# Editing a minibinder against 2-hydroxy-3-keto-5-methylthiopentenyl-1-phosphate phosphatase

The target was a bacterial 2-hydroxy-3-keto-5-methylthiopentenyl-1-phosphate phosphatase.

Target sequence: MSKWIIFSDFDGTITTTDVGNTMFLRFSGGKTKDVVKKWRLGEITSKRCLEEECALSSAGWNEIYEYLDTKKIDESFIKFYNAILNSGLNLYILSDGFGFYIRYILHRYHLYDIPFFSNDMTITEGRLIPIFPYYGCGCGECGNCKLYHIKRLKKNNKAVYIGDGLSDKHVIEEADLLFAKDMLAKYCEERDREYIPYKSFSDIEEKLRTLNIIR

Starting binder: MRRYRERIRALIRAAEDAKDIVIALYGDYELRGFDDDALEALKDLMQEFDDIIFDLYRALRRAERR

This is the structural model for those sequences.
Amino acid sequence: MSKWIIFSDFDGTITTTDVGNTMFLRFSGGKTKDVVKKWRLGEITSKRCLEEECALSSAGWNEIYEYLDTKKIDESFIKFYNAILNSGLNLYILSDGFGFYIRYILHRYHLYDIPFFSNDMTITEGRLIPIFPYYGCGCGECGNCKLYHIKRLKKNNKAVYIGDGLSDKHVIEEADLLFAKDMLAKYCEERDREYIPYKSFSDIEEKLRTLNIIR
Amino acid sequence: MRRYRERIRALIRAAEDAKDIVIALYGDYELRGFDDDALEALKDLMQEFDDIIFDLYRALRRAERR
Repeated sequence: MSKWIIFSDFDGTITTTDVGNTMFLRFSGGKTKDVVKKWRLGEITSKRCLEEECALSSAGWNEIYEYLDTKKIDESFIKFYNAILNSGLNLYILSDGFGFYIRYILHRYHLYDIPFFSNDMTITEGRLIPIFPYYGCGCGECGNCKLYHIKRLKKNNKAVYIGDGLSDKHVIEEADLLFAKDMLAKYCEERDREYIPYKSFSDIEEKLRTLNIIR
Repeated sequence: MRRYRERIRALIRAAEDAKDIVIALYGDYELRGFDDDALEALKDLMQEFDDIIFDLYRALRRAERR
């Protein structure tokens, strides 16, 4: 029988706030707000948005990591992840954010063994430089094409997708079960796409147990 | 099996550290205006390290099930 694979967004889904967006707002003096608005309106791609956000920002690693120490996760994710592992299932994080902060934040919560795919970023001579290793592997618009990763990881299995934002809209058709909140839920309602609402990973865990996907 | 899982985790950390070096090198190359072929080669290396890390996570999960 086909198995289930769990895919989750990171920013605003596992974390309580959008880490990437708030980082750029902090280190650009608020200048990235208009760039993100253009992206939400469809005027620029997510890759272009991240490039402009980096160009408007200035920070050193010490400042960034001090800021990241203020970021929190939905701690019900910890129990949820253990339930996924105990059920013999796999979970992958798919993020348009940057790997350095995904790893850092997960490690602060002692979550060392979660595979993820993301964009990357470095700092050279005070300049934030975004890197898009998977640009061009899928749709040609995204820095990290979540659809490319889901298709190659899912194969013949069934997919659960968990998300909160517009970066997740490209993958809703690949989800056999879709958990959505916030802007993603609104997007689904506008398209009459069925989804399961949630507030925390406890809600997701309970629903997956009811469906006999985890035990 | 505990020593096996610890060795796999050590390999994951080493691969992540190597990838971080490639990421830093990419930033230096881009700042200095190296050509696109050099930058694409570094991006290819990042994908290769991700593939190694992914395979190591699969090995870790198999060891945990035993």

All structures and effects on binding were computed with a model, not measured.

## The middle of binder helix 2

Trial 1 made Glu30Asp + Phe54Ile in the starting design, the initial baseline. Binder Glu30 had grazed target Ile129, while Phe54 lay against target Tyr92, Phe117 and Leu153. Predicted binding was essentially unchanged, so the baseline stayed. Asp30 settled against Ile129, and Ile54 lost Leu153 but kept its aromatic partners, suggesting that a smaller hydrophobic side chain could serve.

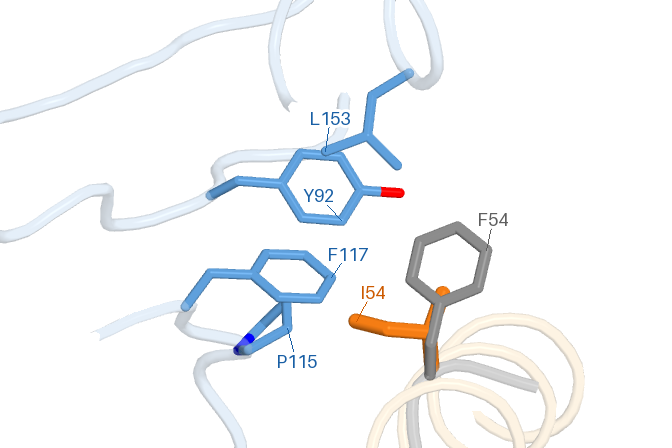
Phe54Ile beside target Tyr92, Phe117 and Leu153, with the old side chain gray, the new one orange and target residues blue. Here and below, any dashes link polar atoms that lie close in one sampled model; the text counts only contacts that most of the models share.

Trial 2 tried Glu30Leu + Asp51Glu, where the old residues only brushed target Ile129 and Arg152, respectively. The pair came out level in the prediction and was not kept. Leu30 remained peripheral, while the longer Glu51 formed a salt bridge with Arg152. Exposed charge pairs often add little because water already solvates both partners.

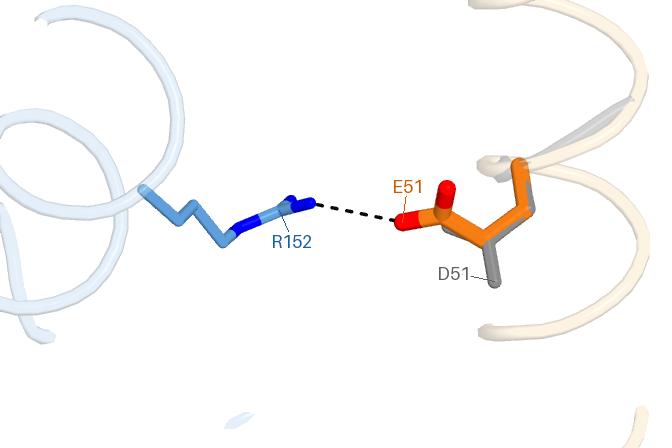
Asp51Glu with target Arg152.

In trial 3, Phe54Tyr + Arg61Ile changed the ring facing target Tyr92, Phe117 and Leu153, and an arginine resting on target Leu85. Predicted affinity decreased, and the edits were dropped. Both replacements kept those partners, but binder Ile23 lost target Thr122, and binder Arg65 lost its hydrogen bond to the target's Gly88 backbone. These indirect losses may have contributed.

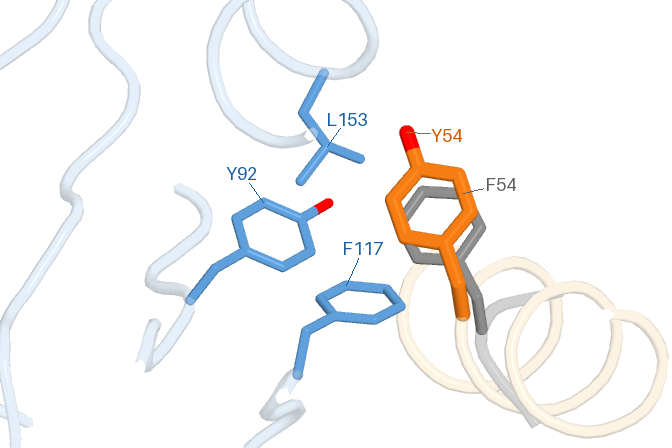
Phe54Tyr among target Tyr92, Phe117 and Leu153.

## The target's Ile131 strand and Tyr92 region

Trial 4 introduced Ile23Asn + Gln47Ile. Binder Ile23 had sat against target Asp120, Thr122 and Ile131; Gln47 touched target Pro133 and Tyr134 and hydrogen-bonded to the Pro133 backbone. By the model, this design was less likely to bind, and it was discarded. Asn23 lost Thr122, and Ile47 kept its packing without the hydrogen bond. A polar amide was plausibly a poor cover for the hydrophobic Ile131.

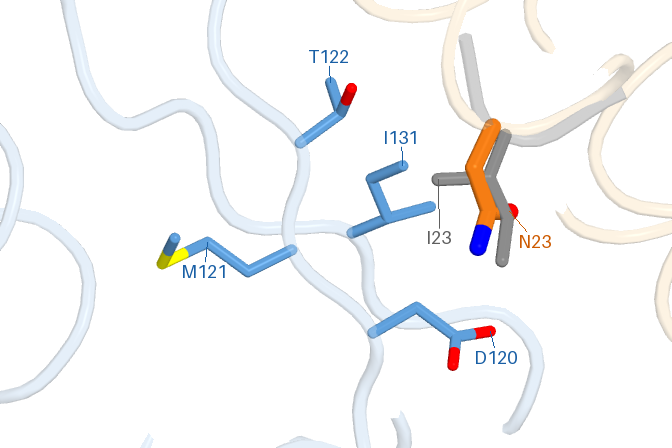
Ile23Asn near target Asp120, Thr122 and Ile131.

Trial 5 combined Asp28Leu + Arg58Asn. Binder Asp28 had only skimmed target Thr124, and Arg58 had no consistent partner. Predicted binding improved, making this the new baseline. Leu28 stayed marginal, whereas Asn58 hydrogen-bonded to target Tyr92. That bond offered one explanation, but leucine also favors helices more than aspartate does, and neither edit was tested alone.

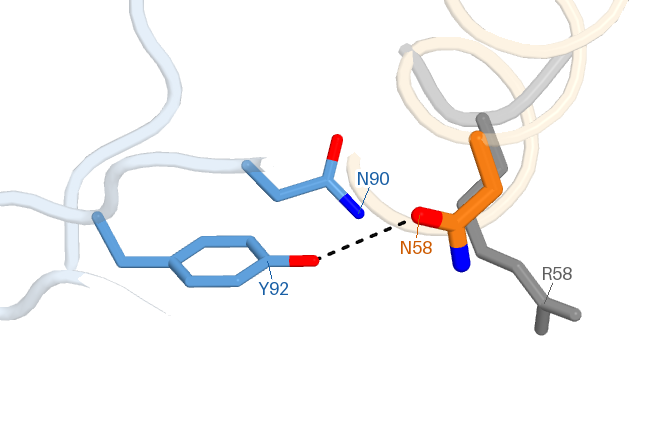
Arg58Asn beside target Asn90 and Tyr92.

Trial 6 was Lys43Asn + Arg61Lys. Binder Lys43 had lain across target Ile131 and Pro133, while Arg61 now touched target Leu85 and hydrogen-bonded to the target's Asp113 backbone. The edits were expected to hurt and were set aside. Asn43 reached only Pro133, and Lys61 made merely glancing contacts. Lysine's long hydrocarbon stem may have suited the nonpolar surface facing position 43 better than asparagine did.

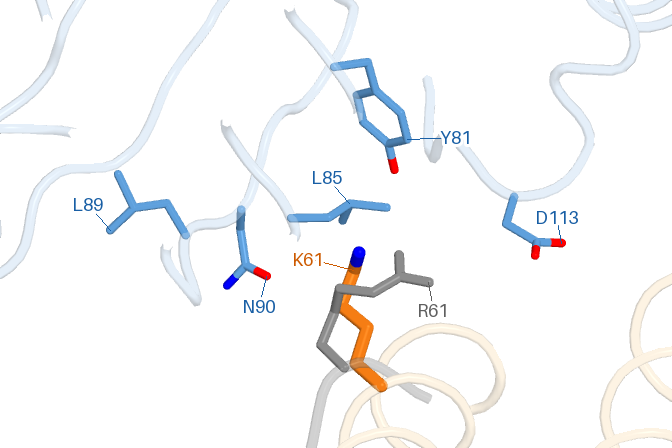
Arg61Lys near target Tyr81, Leu85, Asn90 and Asp113.

Trial 7 paired Phe54Ala + Arg61Lys, replacing the ring against target Tyr92, Phe117 and Leu153 and the arginine spanning target Leu85 and Asp113. Predicted affinity hardly moved, and the baseline stood. Ala54 scarcely reached the target, while Lys61 touched Leu85 and hydrogen-bonded to target Asn90. Either the ring mattered less than its contacts implied, or the lysine compensated. This also pointed tentatively to Lys43Asn as the problem in trial 6.

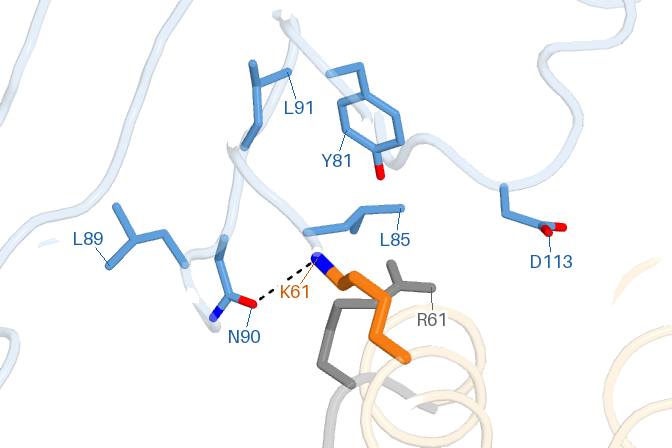
Arg61Lys with target Leu85, Asn90 and Asp113.

## Along binder helix 1

Trial 8 made Tyr26Phe + Met46Gln. Binder Tyr26 had covered target Ile129 and Ile131, and Met46 had covered Ile131 and Pro133. The design came out behind in the prediction and was dropped. Phe26 retained only Ile131, Gln46 made little contact, and binder Lys43 also slipped off Ile131. Thinner coverage of this hydrophobic patch was a likely cause.

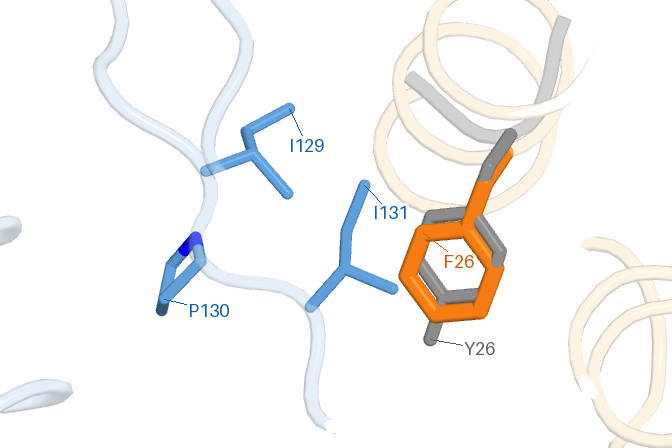
Tyr26Phe beside target Ile129 and Ile131.

In trial 9, Arg13Lys + Leu31Val altered an arginine bonded to the target's Tyr112 backbone and Asp113 side chain, and a leucine against target Thr124 and Glu125. Predicted binding stayed about the same, so neither was kept. Lys13 had no lasting contact, while Val31 added target Arg127 and Ile129. The arginine's bonds were apparently dispensable, or offset by the new packing.

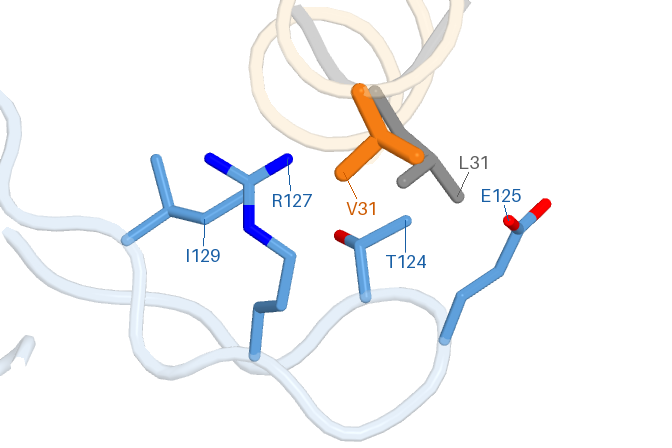
Leu31Val among target Thr124, Glu125, Arg127 and Ile129.

Trial 10 tried Arg13Pro + Ala24Leu, replacing the same partner of target Tyr112 and Asp113 and an alanine that grazed target Thr122. Predicted affinity fell, and the baseline was retained. Pro13 made no stable contact, and Leu24 gained none. Because Lys13 had shed the same bonds without an evident penalty, proline's disruption of the helix seemed a likelier reason.

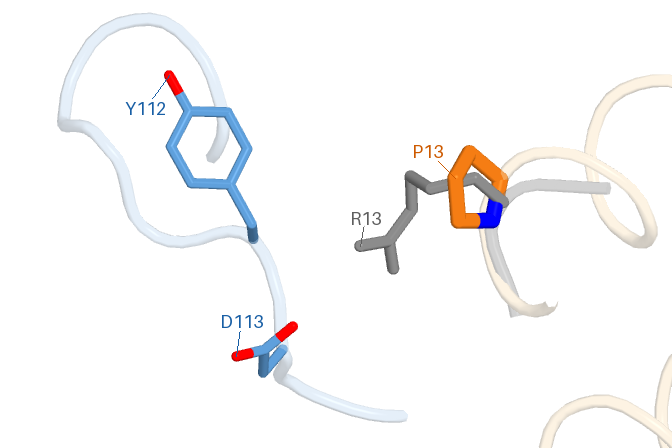
Arg13Pro opposite target Tyr112 and Asp113.

## Polar contacts and the adjoining strand

Trial 11 introduced Asp50Val + Arg65Lys. Binder Asp50 had touched target Phe117 and Tyr134, hydrogen-bonding to the latter; Arg65 bonded to the target's Gly88 backbone, near the like-charged target Lys3. Predicted binding was greatly reduced, and the pair was rejected. Lys65 preserved the Gly88 bond, whereas Val50 kept its packing but could not bond to Tyr134. That loss was the leading suspect, although binder Arg13 also lost its bond to target Tyr112.

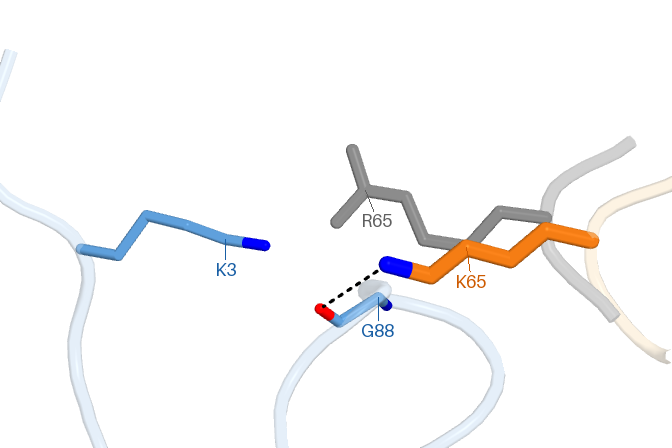
Arg65Lys with target Lys3 and Gly88.

Trial 12 combined Glu16Val + Lys19Gly. Binder Glu16 had rested on target Arg103, and Lys19 formed a salt bridge with target Asp120. The model made this design less likely to bind, so it was not adopted. Val16 still touched Arg103, but Gly19 contacted nothing consistently, and binder Asp20 lost its bridge to Arg103. Poorer charge pairing and glycine's tendency to loosen helices could both have mattered.

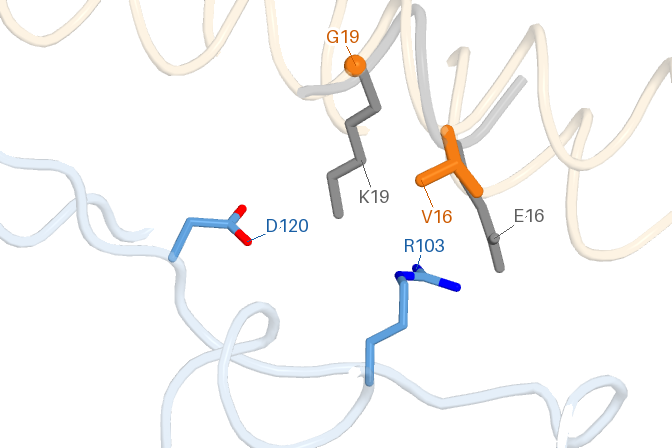
Glu16Val + Lys19Gly facing target Arg103 and Asp120.

Trial 13 was Ile23Thr + Glu30Asp, changing the binder's contact with target Asp120, Thr122 and Ile131 and its light touch on target Ile129. The edits were expected to hurt and were discarded. Asp30 remained peripheral, while Thr23 lost Thr122, just as Asn23 had. Since Glu30Asp had been tolerated in trial 1, the smaller, more polar residue at 23 was probably responsible.

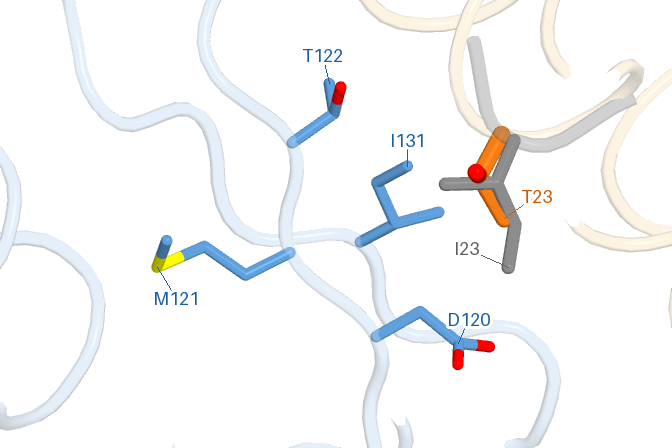
Ile23Thr near target Asp120, Thr122 and Ile131.

## Binder helix 2 against the target loops

Trial 14 made Ile8Thr + Met46Leu. Binder Ile8 had no regular target partner, while Met46 touched target Ile131 and Pro133. Predicted binding was about unchanged, and the baseline stayed. Thr8 remained uninvolved, and Leu46 held Pro133, though both it and binder Lys43 lost Ile131. Compared with glutamine in trial 8, this suggested that hydrophobic character at 46 mattered more than exact shape.

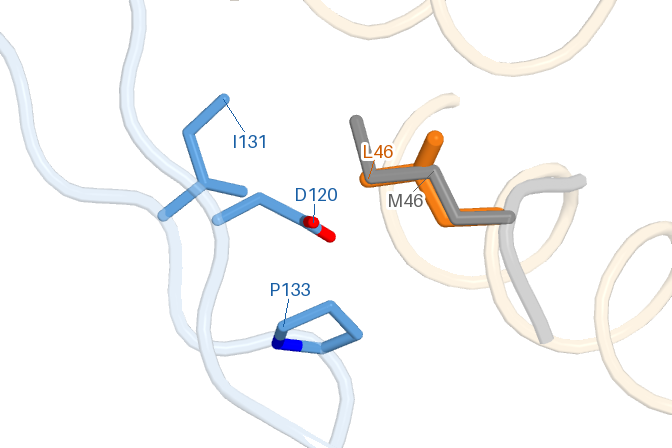
Met46Leu beside target Ile131 and Pro133.

Trial 15 tried Gln47Asn + Asp51Ser. Binder Gln47 had touched target Pro133 and Tyr134 and bonded to the Pro133 backbone; Asp51 brushed target Arg152. The pair fell behind in the prediction and was dropped. Asn47 kept the hydrogen bond but lost Tyr134, Ser51 had no steady partner, and binder Lys43 and Met46 both left Pro133. Packing on this loop seemed more valuable than the bond.

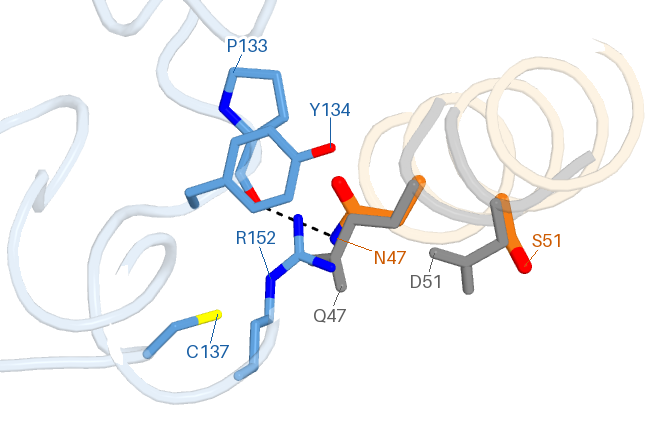
Gln47Asn + Asp51Ser near target Pro133, Tyr134 and Arg152.

Trial 16 paired Gln47Val + Tyr57Gln. Besides the glutamine on target Pro133 and Tyr134, it replaced a tyrosine that lay along target Asp113, Ile114 and Pro115 and bonded to the target's Tyr112 backbone. Predicted affinity increased, and this became the baseline. Val47 packed against both loop residues without the hydrogen bond, and Gln57 kept only Asp113 and Pro115. Binder Phe54 gained Pro115, Arg65 switched its backbone bond from target Gly88 to Leu89, and Glu64 no longer lay close to the like-charged Asp113. The helix may have seated better, though neither edit could be credited alone.

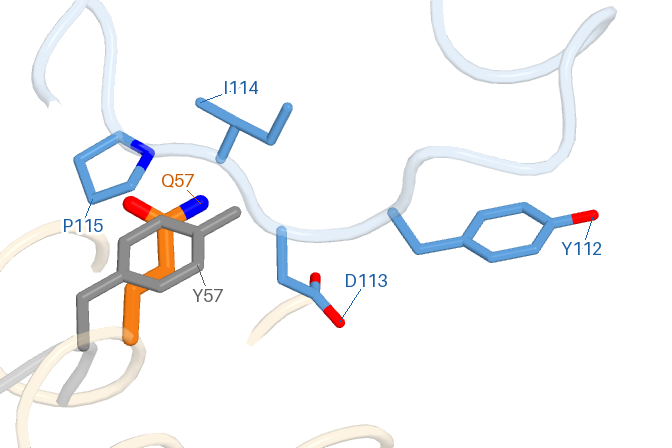
Tyr57Gln along target Tyr112, Asp113, Ile114 and Pro115.

Trial 17 introduced Asp51Glu + Arg61Phe. Binder Asp51 now lacked a stable partner, while Arg61 touched target Leu85 and bonded to the target's Tyr112 backbone. The prediction showed little difference, and the edits were not kept. Glu51 found no partner, and Phe61 spread over target Leu85, Gly88, Leu89 and Asn90. Binder Arg65 lost its bonds to Leu89 and Asn90, perhaps cancelling the added packing.

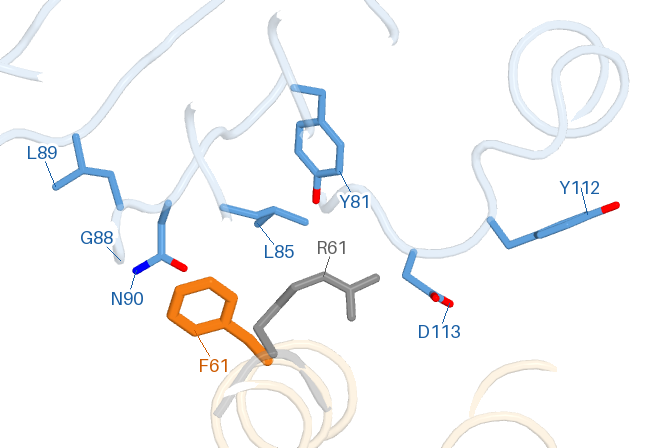
Arg61Phe among target Leu85, Gly88, Leu89 and Asn90.

## The whole interface

The best design came from trial 16 and carried Asp28Leu + Gln47Val + Tyr57Gln + Arg58Asn. It came out far ahead of the start in the prediction, with a confidently modelled interface, although Asn58's bond to target Tyr92 was no longer among its steady contacts.

Final binder: MRRYRERIRALIRAAEDAKDIVIALYGLYELRGFDDDALEALKDLMVEFDDIIFDLQNALRRAERR

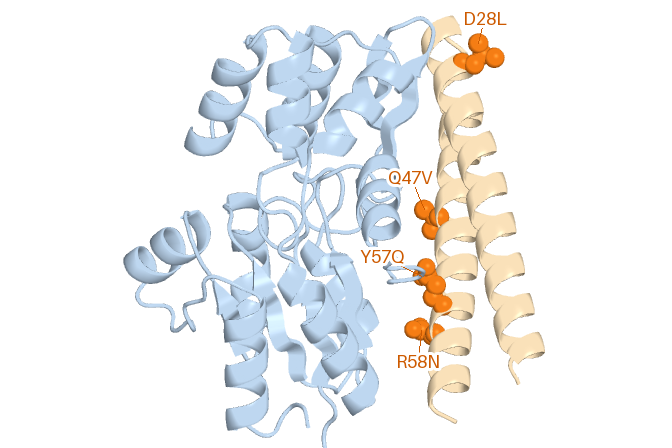
The final complex, with the target pale blue, the binder pale orange and side chains that differ from the start as orange spheres.

Because edits came in pairs, preferences at single positions remained inferences. The predictions favored covering target Ile129, Ile131, Pro133 and Tyr134 with nonpolar surface: binder Ile23, Tyr26, the long stem of Lys43, methionine or leucine at 46, and Val47. They also favored keeping binder Asp50 as a hydrogen-bond partner for target Tyr134, and binder Lys19 and Asp20 opposite target Asp120 and Arg103. Leu28, Gln57 and Asn58 belonged to the favored combinations, while binder positions 30, 51, 54 and 61 tolerated some substitutions.

The predictions argued against small polar residues at binder positions 23 and 43, glutamine at 46, proline or glycine within helix 1, and especially Asp50Val + Arg65Lys.